# Mutating a nanobody against the YdaS antitoxin

The target is the YdaS antitoxin of the YdaST toxin-antitoxin system, from Burkholderiales.

Target sequence: MNSFSDALETFGGPGKLARSLGITTQAVCFWRDGKRRIPADQCYRIERAMGGLITRQVLRPKDWQEIWPELVAGYGEPAEPLAAVMMAPAGEGG

Starting nanobody, numbered sequentially along the chain: DVQLQASGGGSVQAGGSLRLSCVASQNIEDFNVLGWYRQVPGSQRERVALIFDKNSDYAGSVEGRFTISRDNAKNSIYLQMNNLKPEDSAVYYCRAADIGVYWGQGTQVTVSS

Backbone model:
Amino acid sequence: MNSFSDALETFGGPGKLARSLGITTQAVCFWRDGKRRIPADQCYRIERAMGGLITRQVLRPKDWQEIWPELVAGYGEPAEPLAAVMMAPAGEGG
Amino acid sequence: DVQLQASGGGSVQAGGSLRLSCVASQNIEDFNVLGWYRQVPGSQRERVALIFDKNSDYAGSVEGRFTISRDNAKNSIYLQMNNLKPEDSAVYYCRAADIGVYWGQGTQVTVSS
């Protein structure tokens, strides 16, 4: 999904997201309408609450690389592999 | 406490079909979103399909081949997987969210060439 407004419509509206996040519907509407920039910590909460329908990168398109450098392709990869040792299983965490 | 029970995985040849089921311990109409995710060892879980009250959404890699559906009377969601490819091999998880987030146990899907 490439638009927060479209994601909200698909999800079921700004009030539904606001209840999921524990904030006011007006706050979500301000984000939808571009009247306020979405805070970085709220971007991840939105992504999770919407099941990944929209991503943090789309919510903060101009600066997500600065905020979440771990999401940039190749971040932290070693120069040459110690074979598969550096590719830890992703089954941890919640 | 919400419990999700996923089932329907198995082994199938490429081009085959499988249907996954996920049964919730409470009314699924109470959740804002339900969905299926998959994970290959060594990778993060990836979104496969989401279902909302009136809408669905699919990852591009499965669109046109997979269909998510729900049966509110049975507290269940389903994933119909057609034209399966070896790259679809993974552990599949269902997830439900309202204010909280709940995961089912995974079900293995293995697609052989």

All structures and binding outcomes here are computed predictions, not measurements.

## Round 1: E29S+S56T+G100D

Binder E29 (CDR1), S56 (CDR2) and G100 (CDR3) have no lasting contact with the target. Relative to the parent, the best design so far, these mutations are predicted to reduce binding sharply. The variant has no reliable pose, a result the parent's contacts do not explain.

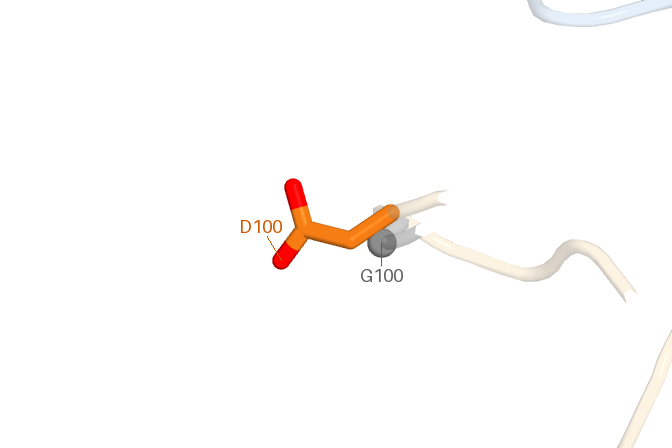
G100D on the parent's pose, with the old side chain gray and the new one orange; target residues, blue in these close-ups, are too distant to appear. Dashes in these pictures mark polar contacts in a single prediction; the text counts only contacts that most of the models share.

## Round 2: N32K+L50I+N55D

Binder N32 lies against target F11 and K16 and hydrogen-bonds to S20. In CDR2, L50 rests on target G51 and L53, while N55 meets target T10 and hydrogen-bonds to its backbone. With the mutations, the modelled binder holds far more loosely. No dependable pose emerges. Lysine may fit poorly at 32, and aspartate lacks asparagine's side-chain hydrogen-bond donor, but the effects cannot be separated.

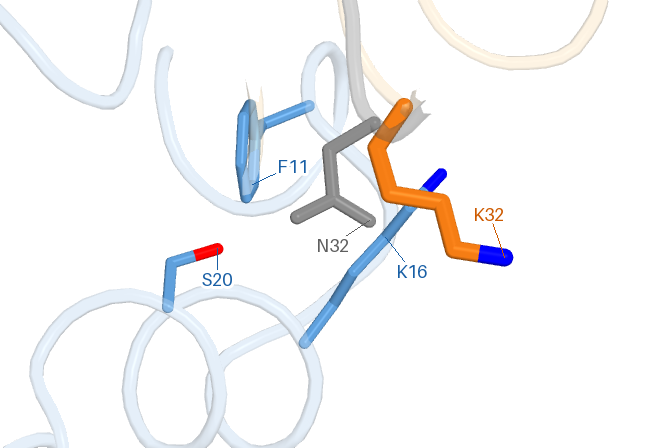
N32K on the parent's pose, with target F11, K16 and S20.

## Round 3: D53Q+N55G+I99T

Binder D53 forms a salt bridge with target K16, N55 holds target T10, and I99 in CDR3 grazes target R19 and S20. Following the mutations, predicted binding is greatly reduced. The placement is uncertain. Glycine removes the side chain that meets T10, a plausible cost, though the other changes may contribute.

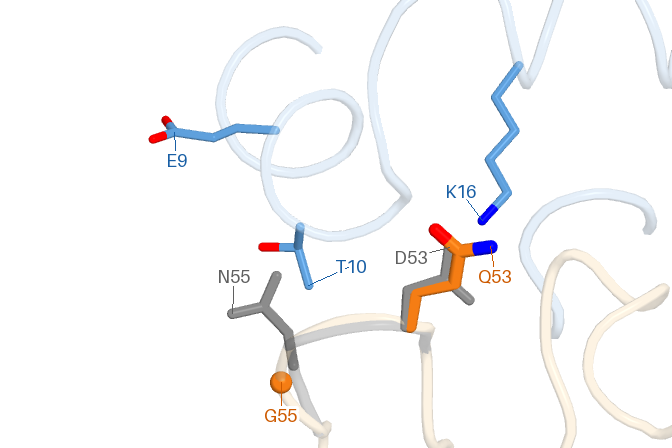
N55G and D53Q on the parent's pose, with target E9, T10 and K16.

## Round 4: N32R+I99L

Binder N32 sits among target F11, K16 and S20, with I99 at the fringe of that patch. The pair is expected to weaken binding severely. The model finds no convincing pose. Arginine, like lysine, may be too long for a site that accommodates a small amide.

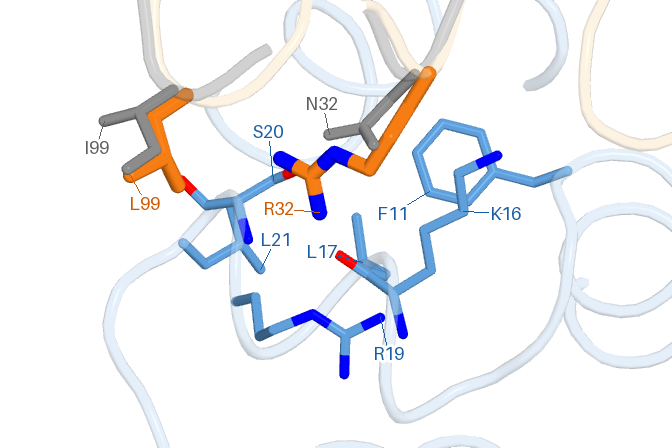
N32R and I99L on the parent's pose, with target F11, K16, L17, R19, S20 and L21.

## Round 5: D53E+D98Y

Binder D53 pairs with target K16, and D98 in CDR3 brushes target S20. Once these mutations are in, predicted binding is much looser. No pose is well supported. Glutamate preserves the charge, so its extra length or the tyrosine's bulk may be responsible.

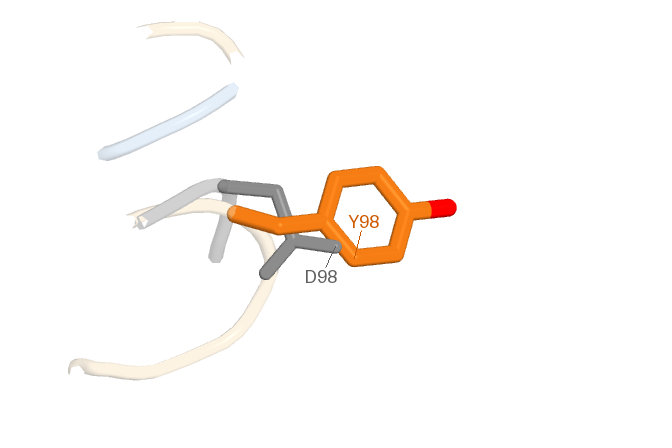
D98Y on the parent's pose, with no target residue near enough to draw.

## Round 6: V33F+F52Y+D57N

Binder V33 skims target A49, M50 and G51. In CDR2, F52 nestles against target T10, F11 and L53, and D57 leans on that same leucine. Following the mutations, computed binding falls steeply. The complex is poorly defined. A new ring at 33 and a hydroxyl at 52 may crowd this largely nonpolar patch.

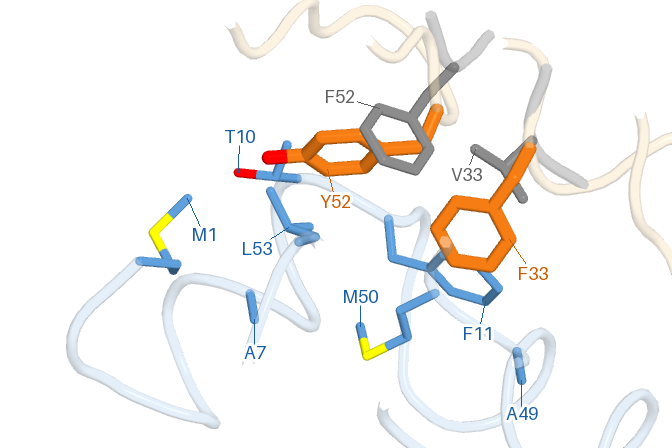
F52Y and V33F on the parent's pose, with target M1, A7, T10, F11, A49, M50 and L53.

## Round 7: V101E

Binder V101, in CDR3, only just reaches target R48. The mutation is predicted to improve binding, and this variant becomes the parent.

E101 forms a salt bridge with target R48, the pose shifts, and binder framework residue Y37 gains contact with target M87. The gain belongs to this mutation alone, probably because a carboxylate complements the arginine. It may also ease repulsion from binder R95, which sits near R48 in the starting model.

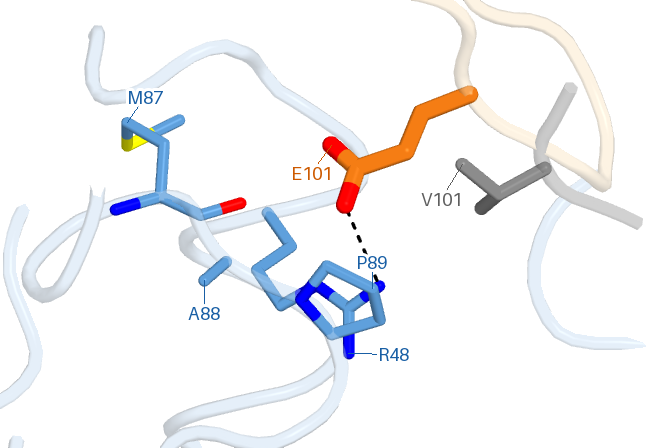
V101E with target R48, M87, A88 and P89.

## Round 8: N32D+I99D

Binder N32 hydrogen-bonds to target S20 beside F11 and K16, while I99 lightly touches target R19 and S20. With both as aspartate, the binder is expected to bind far more weakly. It has no trustworthy pose, despite the nearby positive charges. Position 32 may need a neutral amide, or 99 a nonpolar side chain.

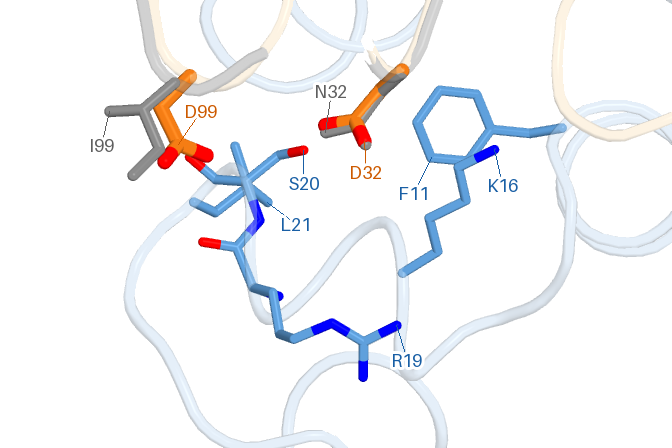
N32D and I99D on the parent's pose, with target F11, K16, R19, S20 and L21.

## Round 9: L50I+E101I

Binder L50 covers target G51 and L53, and E101 pairs with target R48. Following the mutations, predicted binding is heavily reduced. The pose is unresolved. Isoleucine at 101 cannot form the salt bridge, but the similarly nonpolar valine allowed a pose, so suspicion also falls on L50I.

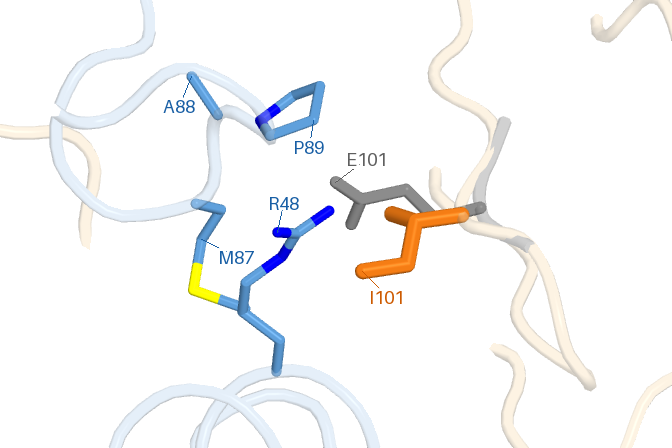
E101I on the parent's pose, with target R48, M87, A88 and P89.

## Round 10: R95D+I99T

Binder R95, in CDR3, hydrogen-bonds to the backbone of target R48, while I99 is marginal to target R19 and S20. The computed effect is a large loss of binding. No credible pose remains. Aspartate might seem a better neighbor for R48, but it cannot donate that backbone hydrogen bond; I99T may also contribute.

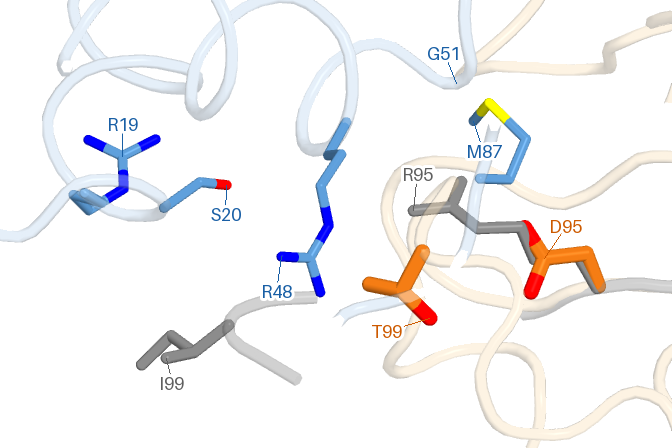
R95D and I99T on the parent's pose, with target R19, S20, R48, G51 and M87.

## Round 11: L50G+R95V

Binder L50 lies over the target loop at G51 and L53, and R95 reaches the backbone of target R48. Once both are replaced, modelled binding is far weaker. The placement is unreliable, plausibly because glycine removes a packing surface and valine a hydrogen-bond donor.

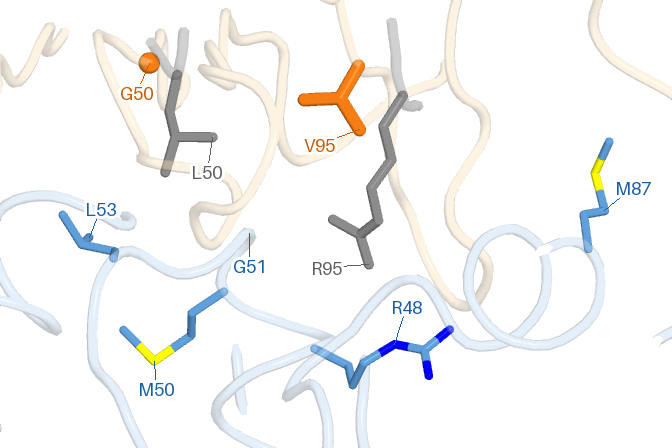
L50G and R95V with target R48, M50, G51, L53 and M87.

## Round 12: S56T+D98N

Binder S56 has no persistent target contact, and D98 grazes target S20. Following the mutations, predicted binding is enhanced, and both pass into the new parent.

T56 stays clear of the target, and N98 still only grazes S20. The pose shifts: binder Y37 and W103 lose target M87, and binder D53 loses its salt bridge to target K16. These contacts do not explain the gain, but they suggest that this salt bridge is dispensable.

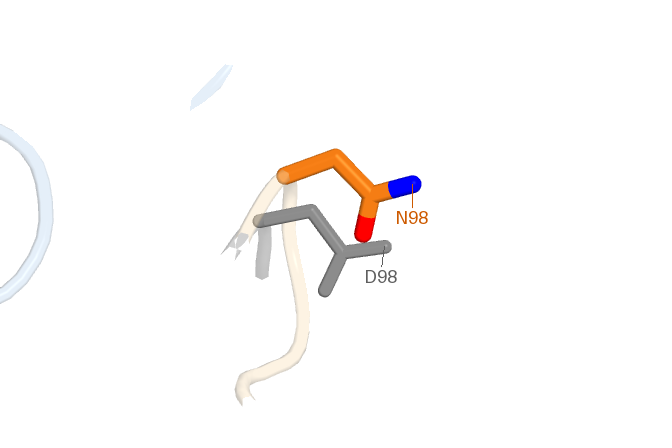
D98N, with no target residue near enough to draw.

## Round 13: A97G

Binder A97, in CDR3, makes no steady contact with the target. The mutation is predicted to reduce binding drastically. No firm pose is found, and direct contacts offer no explanation. Glycine may alter the loop's preferred shape in this particular sequence.

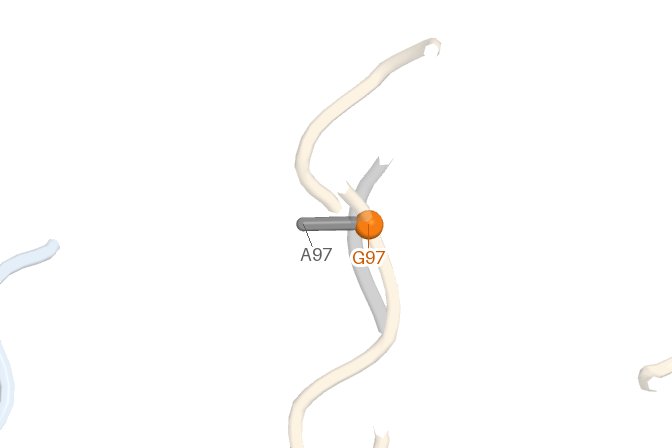
A97G on the parent's pose, with no target residue near enough to draw.

## Round 14: V33I+L50I

Binder V33 brushes target A49, M50 and G51, beside L50 on target G51 and L53. With both as isoleucine, the binder is expected to hold much more loosely. Its position is uncertain. Both changes preserve nonpolar character, which suggests that exact shape matters here.

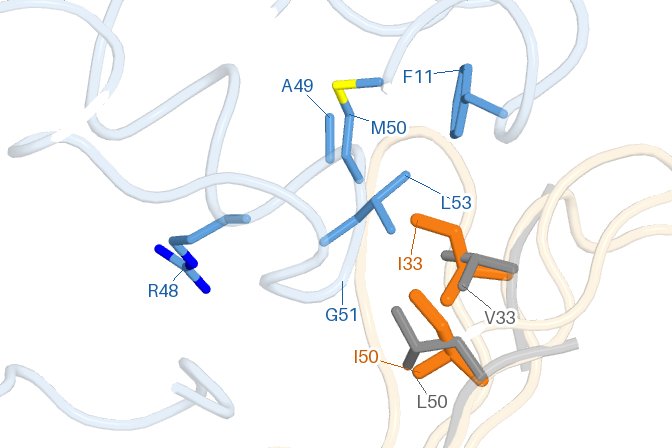
L50I and V33I on the parent's pose, with target F11, R48, A49, M50, G51 and L53.

## Round 15: L50F+F52L+R95K

Binder L50 and F52 together cover target T10, F11, G51 and L53, while R95 bonds to the backbone of target R48. Following the mutations, computed binding is greatly diminished. No dependable pose survives. Swapping the leucine and the ring probably spoils the fit, and lysine may not reproduce arginine's reach.

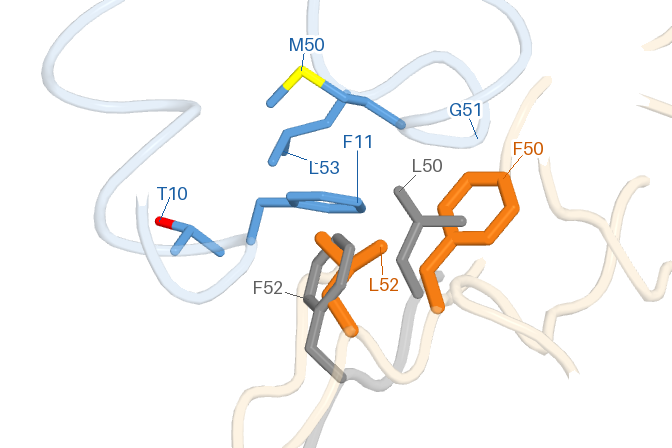
F52L and L50F with target T10, F11, M50, G51 and L53.

## Round 16: N98D+G100Y+E101D

Binder N98 skims target S20, G100 has no regular partner, and E101 pairs with target R48. The predicted effect is a severe drop in binding. The pose is ill defined. Aspartate at 101 may fall short of R48, or tyrosine may distort CDR3; D98 was compatible with earlier poses.

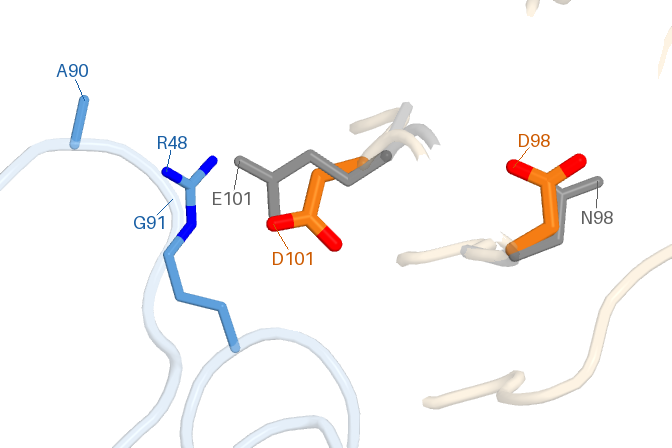
E101D and N98D on the parent's pose, with target R48, A90 and G91.

## Round 17: D30R+A97G+G100D

Binder D30 in CDR1, and A97 and G100 in CDR3, all lack sustained target contacts. Once these mutations are adopted, the binder is predicted to bind more tightly, and all are kept.

The new residues make no steady contacts either. Instead the pose shifts, settling binder V33 against target F11 and M50, and binder I99 against target R45. The effect is probably indirect, through loop shape or charge, and no single mutation can be credited. A97G alone, and G100D in round 1's combination, accompanied large predicted losses, so context appears to matter.

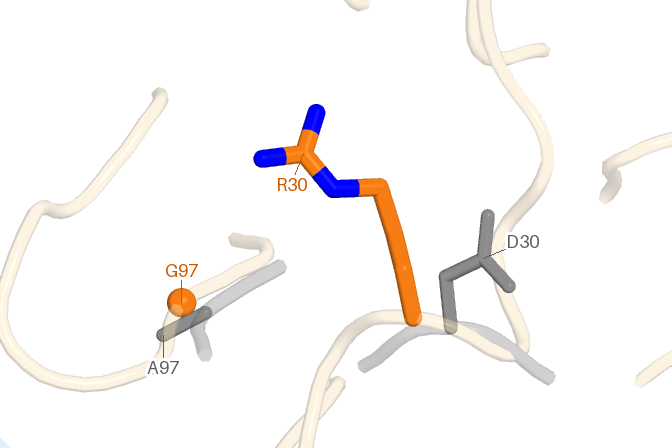
D30R and A97G, with no target residue near enough to draw.

## The final design

The best design carries D30R+S56T+A97G+D98N+G100D+V101E. Its predicted binding is far better than the starting nanobody's, and its interface is modelled with confidence.

Final sequence: DVQLQASGGGSVQAGGSLRLSCVASQNIERFNVLGWYRQVPGSQRERVALIFDKNTDYAGSVEGRFTISRDNAKNSIYLQMNNLKPEDSAVYYCRAGNIDEYWGQGTQVTVSS

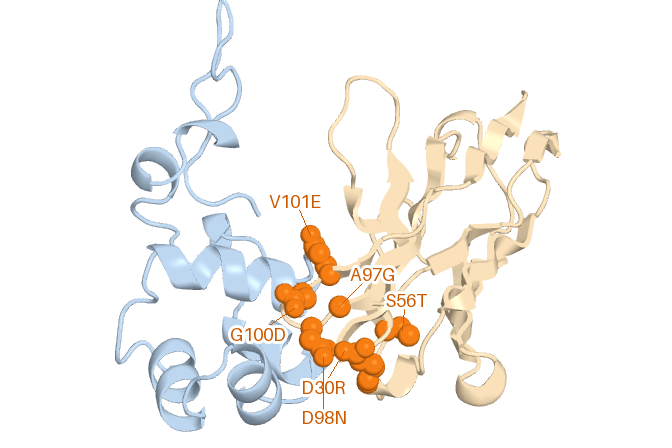
The final complex, with the target pale blue, the binder pale orange and the side chains that differ from the start as orange spheres.

## What this target wants from a binder

The predictions favor a closely fitted, largely nonpolar center: binder V33 on target F11 and M50, L50 on target G51 and L53, and aromatic F52 on target T10, F11 and L53. At the edges, binder D57 rests on target L53 and nonpolar I99 on target R45.

Around these they favor well-placed hydrogen bonds. Binder N32 offers a small neutral amide to target S20, while Y37, N55 and R95 reach the target backbone at G51, T10 and R48, respectively. Glutamate at binder 101 is favored over valine, although its salt bridge to target R48 is not among the final model's steady contacts.

The predictions argue against charge at binder 32, reshaping 33, 50 or 52, and replacing N55 or R95, even conservatively. Those changes always came in combinations, so each warning is provisional. The modelled gains come from the interface's margins and beyond, with the central residues left intact.